# Side-chain choices in a nanobody against a plant U-box domain

The target was the U-box domain of U-box domain-containing protein 54 from Arabidopsis thaliana.

Target sequence: PRLEDFKCPISMEIMRDPHVAADGFTYEAEEFRKWLRSGGRTSPKTNKPLENHNLVPNHTLRIIIKDWLEKNPNY

Starting nanobody, numbered sequentially along the chain: EVQLVESGGGLVQPGRSLTLSCAASGSTLINSLAGWYRQAPGKQRELVAAILGGQTLYADSVKGRFTISRDNAKNSIYLQMNSLRPEDTALYYCARIDPGDDFSAYWGQGTQVTVSS

Here is the predicted structure of the unmutated complex.
Amino acid sequence: PRLEDFKCPISMEIMRDPHVAADGFTYEAEEFRKWLRSGGRTSPKTNKPLENHNLVPNHTLRIIIKDWLEKNPNY
Amino acid sequence: EVQLVESGGGLVQPGRSLTLSCAASGSTLINSLAGWYRQAPGKQRELVAAILGGQTLYADSVKGRFTISRDNAKNSIYLQMNSLRPEDTALYYCARIDPGDDFSAYWGQGTQVTVSS
Repeated sequence: PRLEDFKCPISMEIMRDPHVAADGFTYEAEEFRKWLRSGGRTSPKTNKPLENHNLVPNHTLRIIIKDWLEKNPNY
Repeated sequence: EVQLVESGGGLVQPGRSLTLSCAASGSTLINSLAGWYRQAPGKQRELVAAILGGQTLYADSVKGRFTISRDNAKNSIYLQMNSLRPEDTALYYCARIDPGDDFSAYWGQGTQVTVSS
């Protein structure tokens, strides 16, 4: 897997708590929540309207990132 | 080719203000997620502020002190930094995040901000 796949599209940092938004993309949950609190109602990736504001944990990605970080402790 | 050039950094005393500028060429910042990020020595890079369309986002540590803005005619974004604190000392980067299938970012070279007595 590519390192870019582990980074939040908003923060550009490795995600610790990845969640899937209504646009089908995965974000760091707290960064997406901040986006919504600031009045954001469109996709940070596409600028198209979001159908809802629900976040669903991406458990598989969280495990993969956690394993990668254990193998790369200086990252 | 997308190129981002930051300017406006410097050494300032606590409580003072600075304005950072980021000019883009080779691509427009309109309708792209763009923002300012900073990295202090020994710390991870962090988001400071972002802008997309008319929407803005700020790190909690800078809310009420920093303002991001965009000038579409100059294809530029700005960061107005007021009430600067020593903990704002960092290398500040401008970034544009590609909205396509790939979420690659384009980064500038950075401009140093140092807040010290």

Every structure and every effect on binding described here was predicted by computation rather than measured.

## The CDR loops around target Met12, Trp35 and Lys45

Step 1 made the mutations Leu33Pro, Gly100Tyr, Asp102Tyr and Ala105Val in the starting nanobody, the initial reference. Binder Leu33 had rested on target Ile10 and Ala105 on target Met12, while Gly100 and Asp102 grazed target Lys45. The variant ranked far lower. It had no reliable pose, and no single mutation could be blamed.

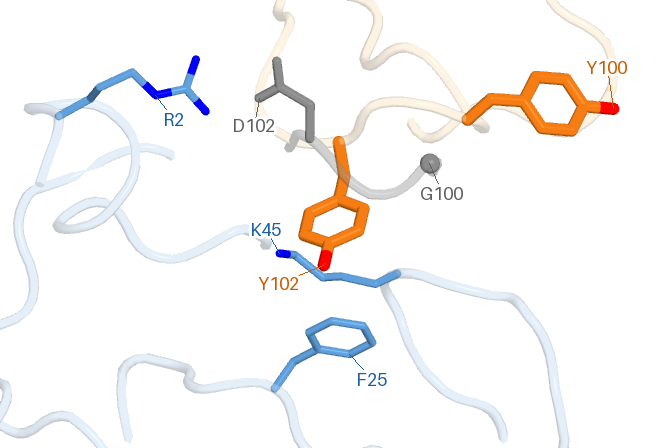
Asp102Tyr and Gly100Tyr with target Arg2, Phe25 and Lys45, showing old side chains in gray, new ones in orange and target residues in blue. Dashes in these pictures mark polar contacts in a single prediction; the text follows the consensus of the predictions, so the two can differ.

Step 2 tried Ala105Met alone, where CDR3 met target Met12. Predicted binding was much weaker. The nanobody could not be placed with confidence, perhaps because this spot had little room for a long side chain.

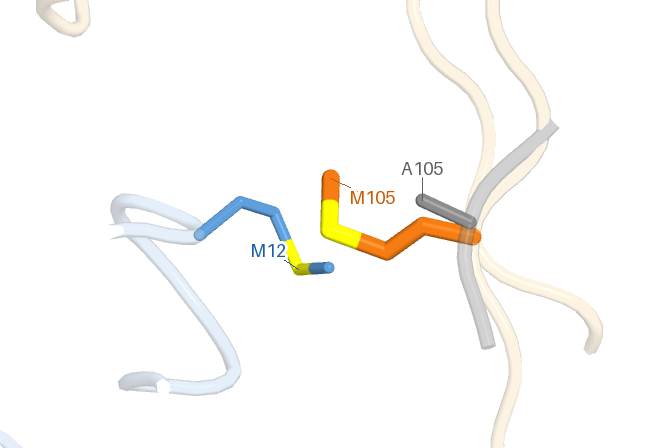
Ala105Met beside target Met12, overlaid on the reference pose.

Step 3 paired Leu57Phe with Pro99Leu. In CDR2, Leu57 had lain against the target's helical Lys34 and Trp35; in CDR3, Pro99 had brushed target Lys45. The pair ranked far lower. With the pose uncertain, crowding by the ring and a change in loop shape were both possible causes.

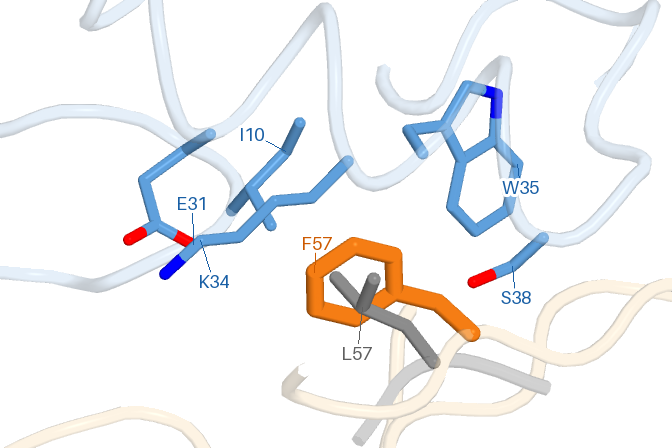
Leu57Phe with target Ile10, Glu31, Lys34, Trp35 and Ser38.

Step 4 combined Asn31Leu, Gln55Met, Phe103Ala and Ala105Thr. Binder Asn31 had grazed target Asn47, Gln55 had touched target Trp35 and Gly40, Phe103 had covered target Glu4, Lys7, Pro9 and Lys45, and Ala105 had met target Met12. This design was predicted to bind much more weakly. No dependable pose emerged to explain the loss.

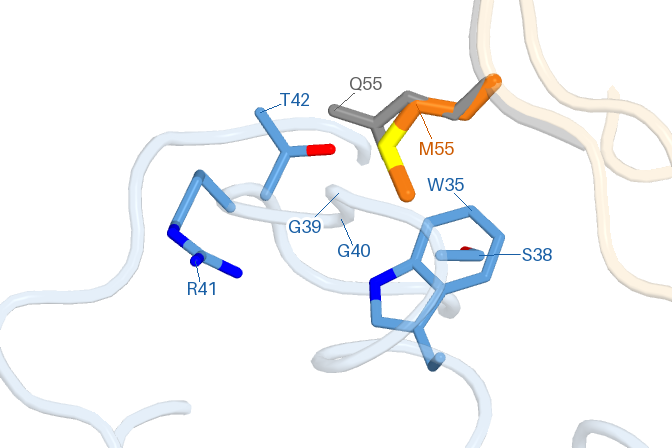
Gln55Met overlaid on the reference pose, near target Trp35 and Ser38 through Thr42.

Step 5 made Gln55Asn, shortening the CDR2 amide side chain that lay on target Trp35 and Gly40. The variant ranked far higher and became the reference. Asn55 kept both contacts, added target Gly39 and hydrogen-bonded to target Ser38 at the end of a helix. Binder Leu33 also gained a backbone hydrogen bond with target Pro44, although Leu57 left target Trp35. Removing one methylene probably put the amide at a better distance from the serine.

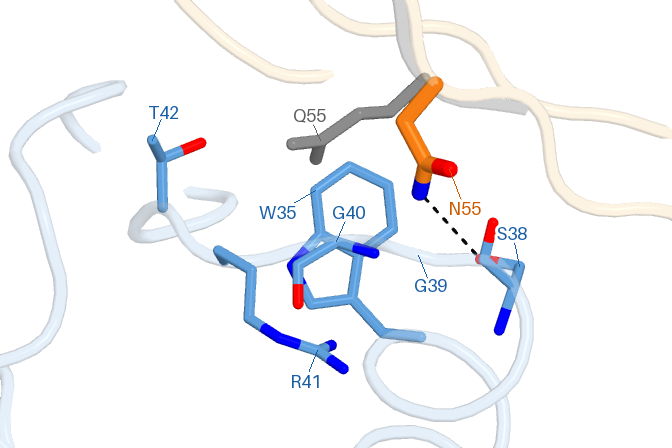
Gln55Asn with target Trp35, Ser38, Gly39 and Gly40.

## CDR1 and CDR3 beside target Lys45

Step 6 introduced Ser32Ala and Ile97Arg. Both old residues had touched target Lys45, and Ile97 also lay against target Pro9 and Met12. The ranking was essentially unchanged, so the reference stayed. Arg97 hydrogen-bonded to the backbone of target Pro9, but Ala32 made no lasting contact and binder Leu33 lost its hold on target Pro44. Gains and losses may have cancelled.

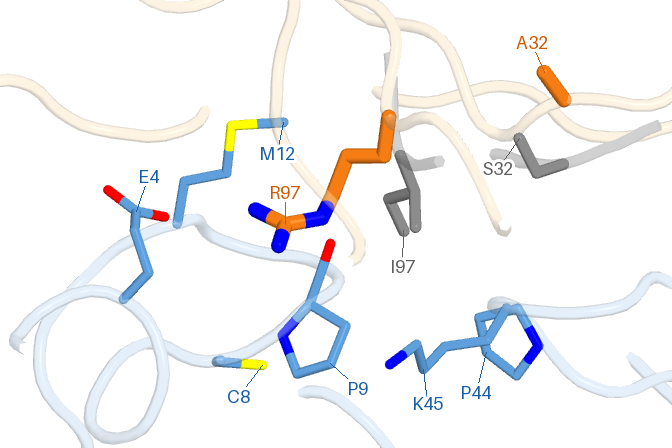
Ile97Arg and Ser32Ala with target Pro9, Met12, Pro44 and Lys45.

Step 7 joined Ser32Val to Asp102Thr. Binder Ser32 had leaned on target Lys45, whereas Asp102 had no consistent partner in this reference. The pair was predicted to bind more tightly, and both mutations were carried forward. Val32 made no persistent contact, but the backbone of Thr102 hydrogen-bonded to target Lys45. Binder Asn31 gained a hydrogen bond to target Asn47 and Asn55 one to the backbone of target Gly40; Leu57 regained target Trp35, while Leu33 lost target Pro44. The loops may have settled more favorably, though neither mutation was tested alone.

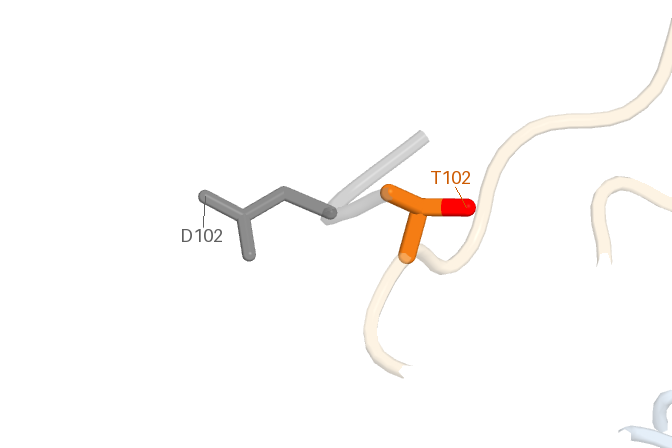
Asp102Thr, with no target residue near enough to be drawn.

## CDR2 between target Trp35 and Asn47

Step 8 tested Leu52Arg, replacing a leucine nestled among target Trp35, Pro44 and Asn47. It ranked far lower. Arg52 kept those contacts and even hydrogen-bonded to the target backbone at Pro44, Lys45 and Thr46, while binder Asn31 lost its bond to target Asn47. The cost of confining a large charged group in a partly nonpolar site may have outweighed the added hydrogen bonds.

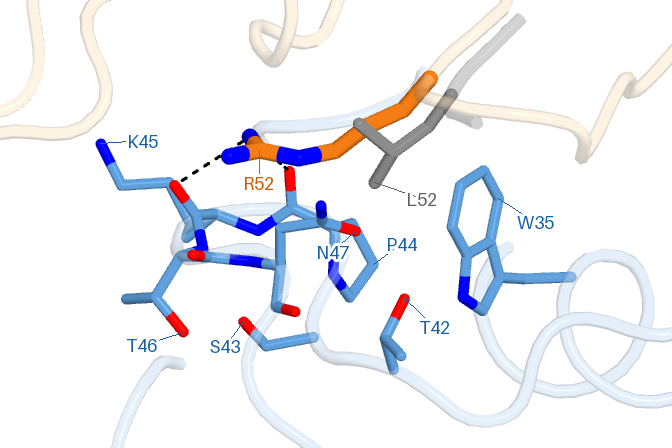
Leu52Arg with target Trp35 and the loop from Thr42 to Asn47.

Step 9 brought together Leu33Ser, Leu52His, Asp101Tyr and Thr102Gln. Binder Leu33 had touched target Ile10 and Trp35, with Leu52 also on that tryptophan; Asp101 had no regular partner, and the Thr102 backbone bonded to target Lys45. Binding was predicted to be much weaker. The pose was unresolved, and replacing both interface leucines with polar residues was a plausible but unproven cause.

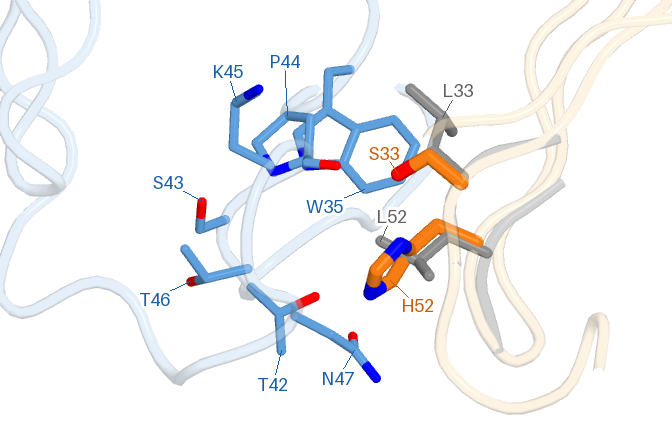
Leu52His and Leu33Ser overlaid on the reference pose, with target Trp35, Pro44 and Asn47.

Step 10 made Leu52Tyr and Thr102Asp, changing the leucine against target Trp35, Pro44 and Asn47 and the threonine bonded to target Lys45. The result ranked far below the reference and lacked a trustworthy pose. Earlier references had docked with Asp102, so suspicion fell mainly on the bulky tyrosine.

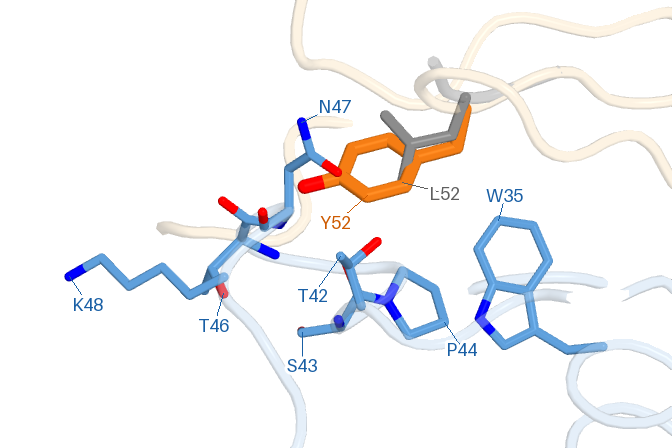
Leu52Tyr overlaid on the reference pose, with target Trp35, Pro44 and Asn47.

## CDR3 along target Lys45 and Met12

Step 11 placed Pro99Glu at a position that only skimmed target Lys45. Predicted binding hardly moved, and the mutation was not kept. Glu99 touched the lysine just as lightly, suggesting that an opposite charge nearby offered little without a salt bridge.

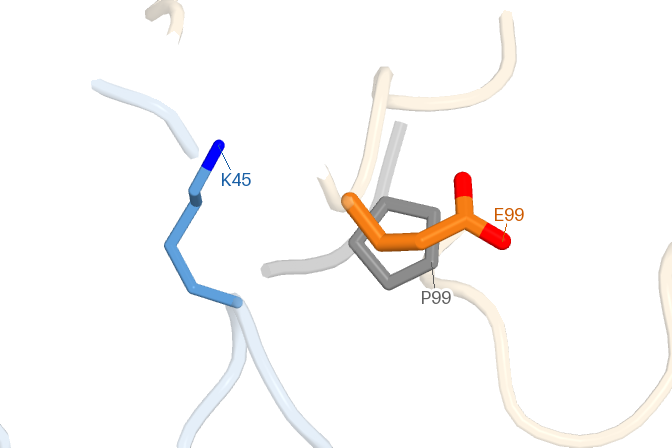
Pro99Glu beside target Lys45.

Step 12 repeated Pro99Glu near target Lys45 and added Ala105Val, where the alanine had rested on target Met12. This variant ranked lower. Val105 still met the methionine, but binder Phe103 lost target Glu4. Because Pro99Glu alone had been neutral, the valine was the likely cause, perhaps by nudging CDR3 aside with its branched side chain.

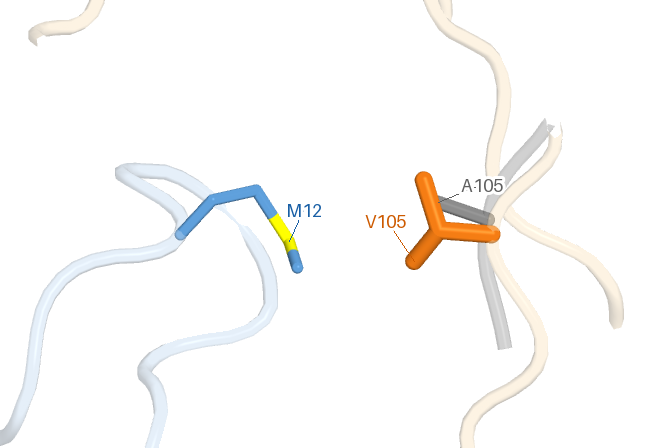
Ala105Val beside target Met12.

## CDR2 at target Ser38 and CDR3 at target Glu4

Step 13 combined Asn31Tyr, Asn55Trp, Thr102Glu and Phe103Glu. Binder Asn31 had hydrogen-bonded to target Asn47, Asn55 to target Ser38 and Gly40, and Thr102 to target Lys45, while Phe103 lay on target Glu4. The design was predicted to bind far more weakly. No convincing pose was found; losing the amides and bringing negative charge toward the target's glutamate could each have contributed.

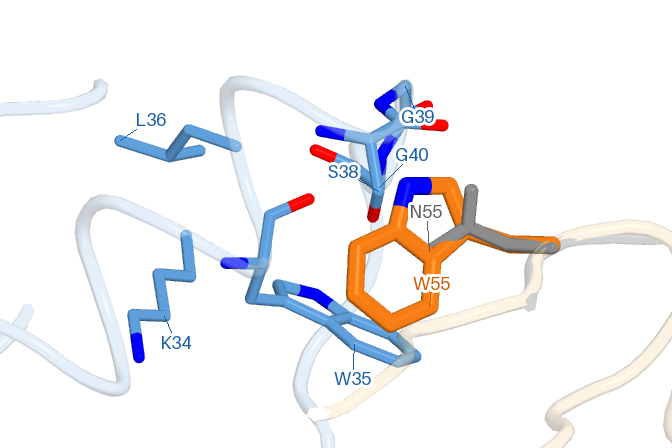
Asn55Trp overlaid on the reference pose, with target Trp35, Ser38, Gly39 and Gly40.

Step 14 combined Thr56Val, Asp98Glu, Thr102Ser and Phe103Arg. Through their backbones, binder Thr56 had bonded to target Ser38, and Asp98 and Thr102 to target Lys45; Phe103 had touched target Glu4. The variant ranked higher and became the reference with all four mutations. Those backbone bonds survived, and Arg103 kept the contact with target Glu4 while forming a salt bridge with target Asp5. Matching this acidic patch with a positive charge was a plausible explanation, but no variant isolated it.

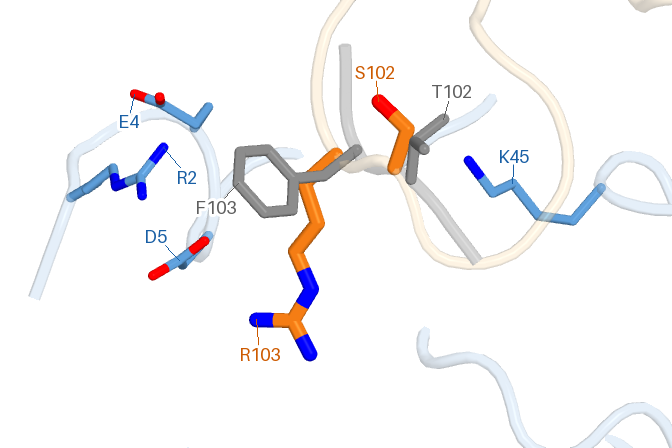
Phe103Arg and Thr102Ser with target Arg2, Glu4, Asp5 and Lys45.

Step 15 made Asn55Ile and Val56Asn. Both old residues had hydrogen-bonded to target Ser38, and Asn55 also engaged target Trp35 and Gly40. Predicted binding weakened sharply. The pose shifted, leaving Ile55 against target Phe6 and Asn56 without a stable partner, while binder Leu33 and Leu57 came off target Trp35. Isoleucine cannot hydrogen-bond through its side chain, so CDR2 may have lost an anchor.

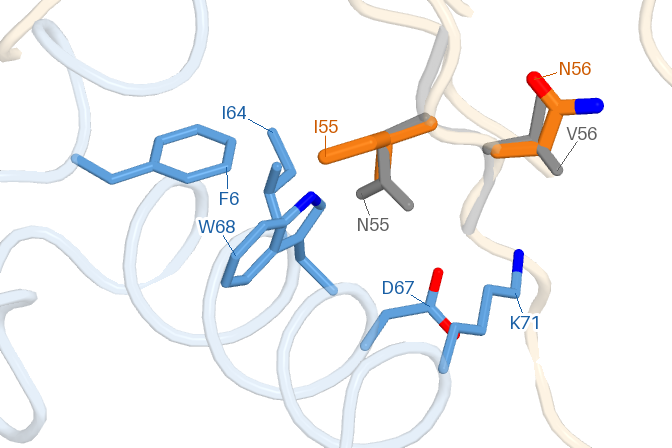
Asn55Ile and Val56Asn with target Phe6, Ile64, Asp67, Trp68 and Lys71, the old binder overlaid on the new pose.

Step 16 tried Asn31Gln, Leu52Met, Asn55Thr and Arg103Tyr. Binder Asn31 had bonded to target Asn47, Leu52 had sat among target Trp35, Pro44 and Asn47, Asn55 had bonded to target Ser38 and Gly40, and Arg103 had paired with target Asp5. The variant ranked lower. Most packing persisted, including that of Met52, but the hydrogen bonds of both asparagines, the salt bridge and the bond from binder Val56 to target Ser38 disappeared. Packing alone apparently could not replace these polar contacts.

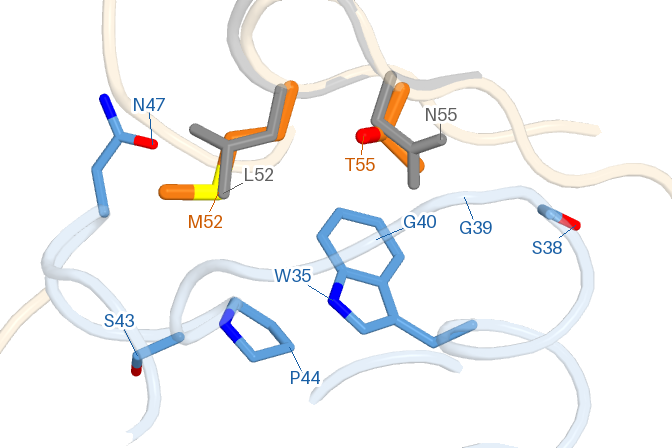
Leu52Met and Asn55Thr with target Trp35, Ser38, Gly40, Pro44 and Asn47.

## The interface as a whole

The best design was the reference from step 14, which ranked far higher than the start. It differed from the start by Ser32Val, Gln55Asn, Thr56Val, Asp98Glu, Asp102Ser and Phe103Arg.

Final sequence: EVQLVESGGGLVQPGRSLTLSCAASGSTLINVLAGWYRQAPGKQRELVAAILGGNVLYADSVKGRFTISRDNAKNSIYLQMNSLRPEDTALYYCARIEPGDSRSAYWGQGTQVTVSS

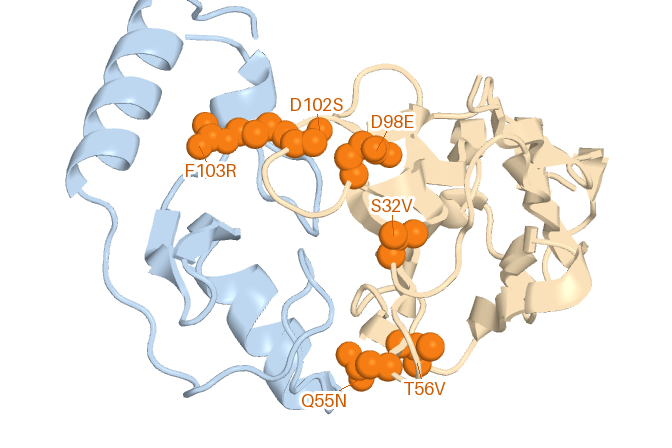
The final complex, with the target in pale blue, the binder in pale orange and side chains that differ from the start as orange spheres.

The predictions favored a nonpolar core of modest side chains. Binder Leu33, Leu52 and Leu57 gathered around target Trp35, and Ile97 joined framework Tyr37 and Trp107 on target Met12, although those framework residues were never varied.

Around that core, they favored precisely placed polar groups. The clearest case was asparagine at binder position 55, bonding to target Ser38 and Gly40. Asn31 facing target Asn47 and Arg103 facing target Glu4 and Asp5 also suited the site, though their support came only from combined mutations. CDR3 held target Lys45 through the backbone at positions 98, 100 and 102, so loop shape probably mattered more there than any one side chain.

The predictions argued against arginine, and probably rings, at binder position 52, and against side chains larger than alanine at 105. Less directly, they disfavored hydrophobic replacements at 55 and giving up the leucines at 33 and 57.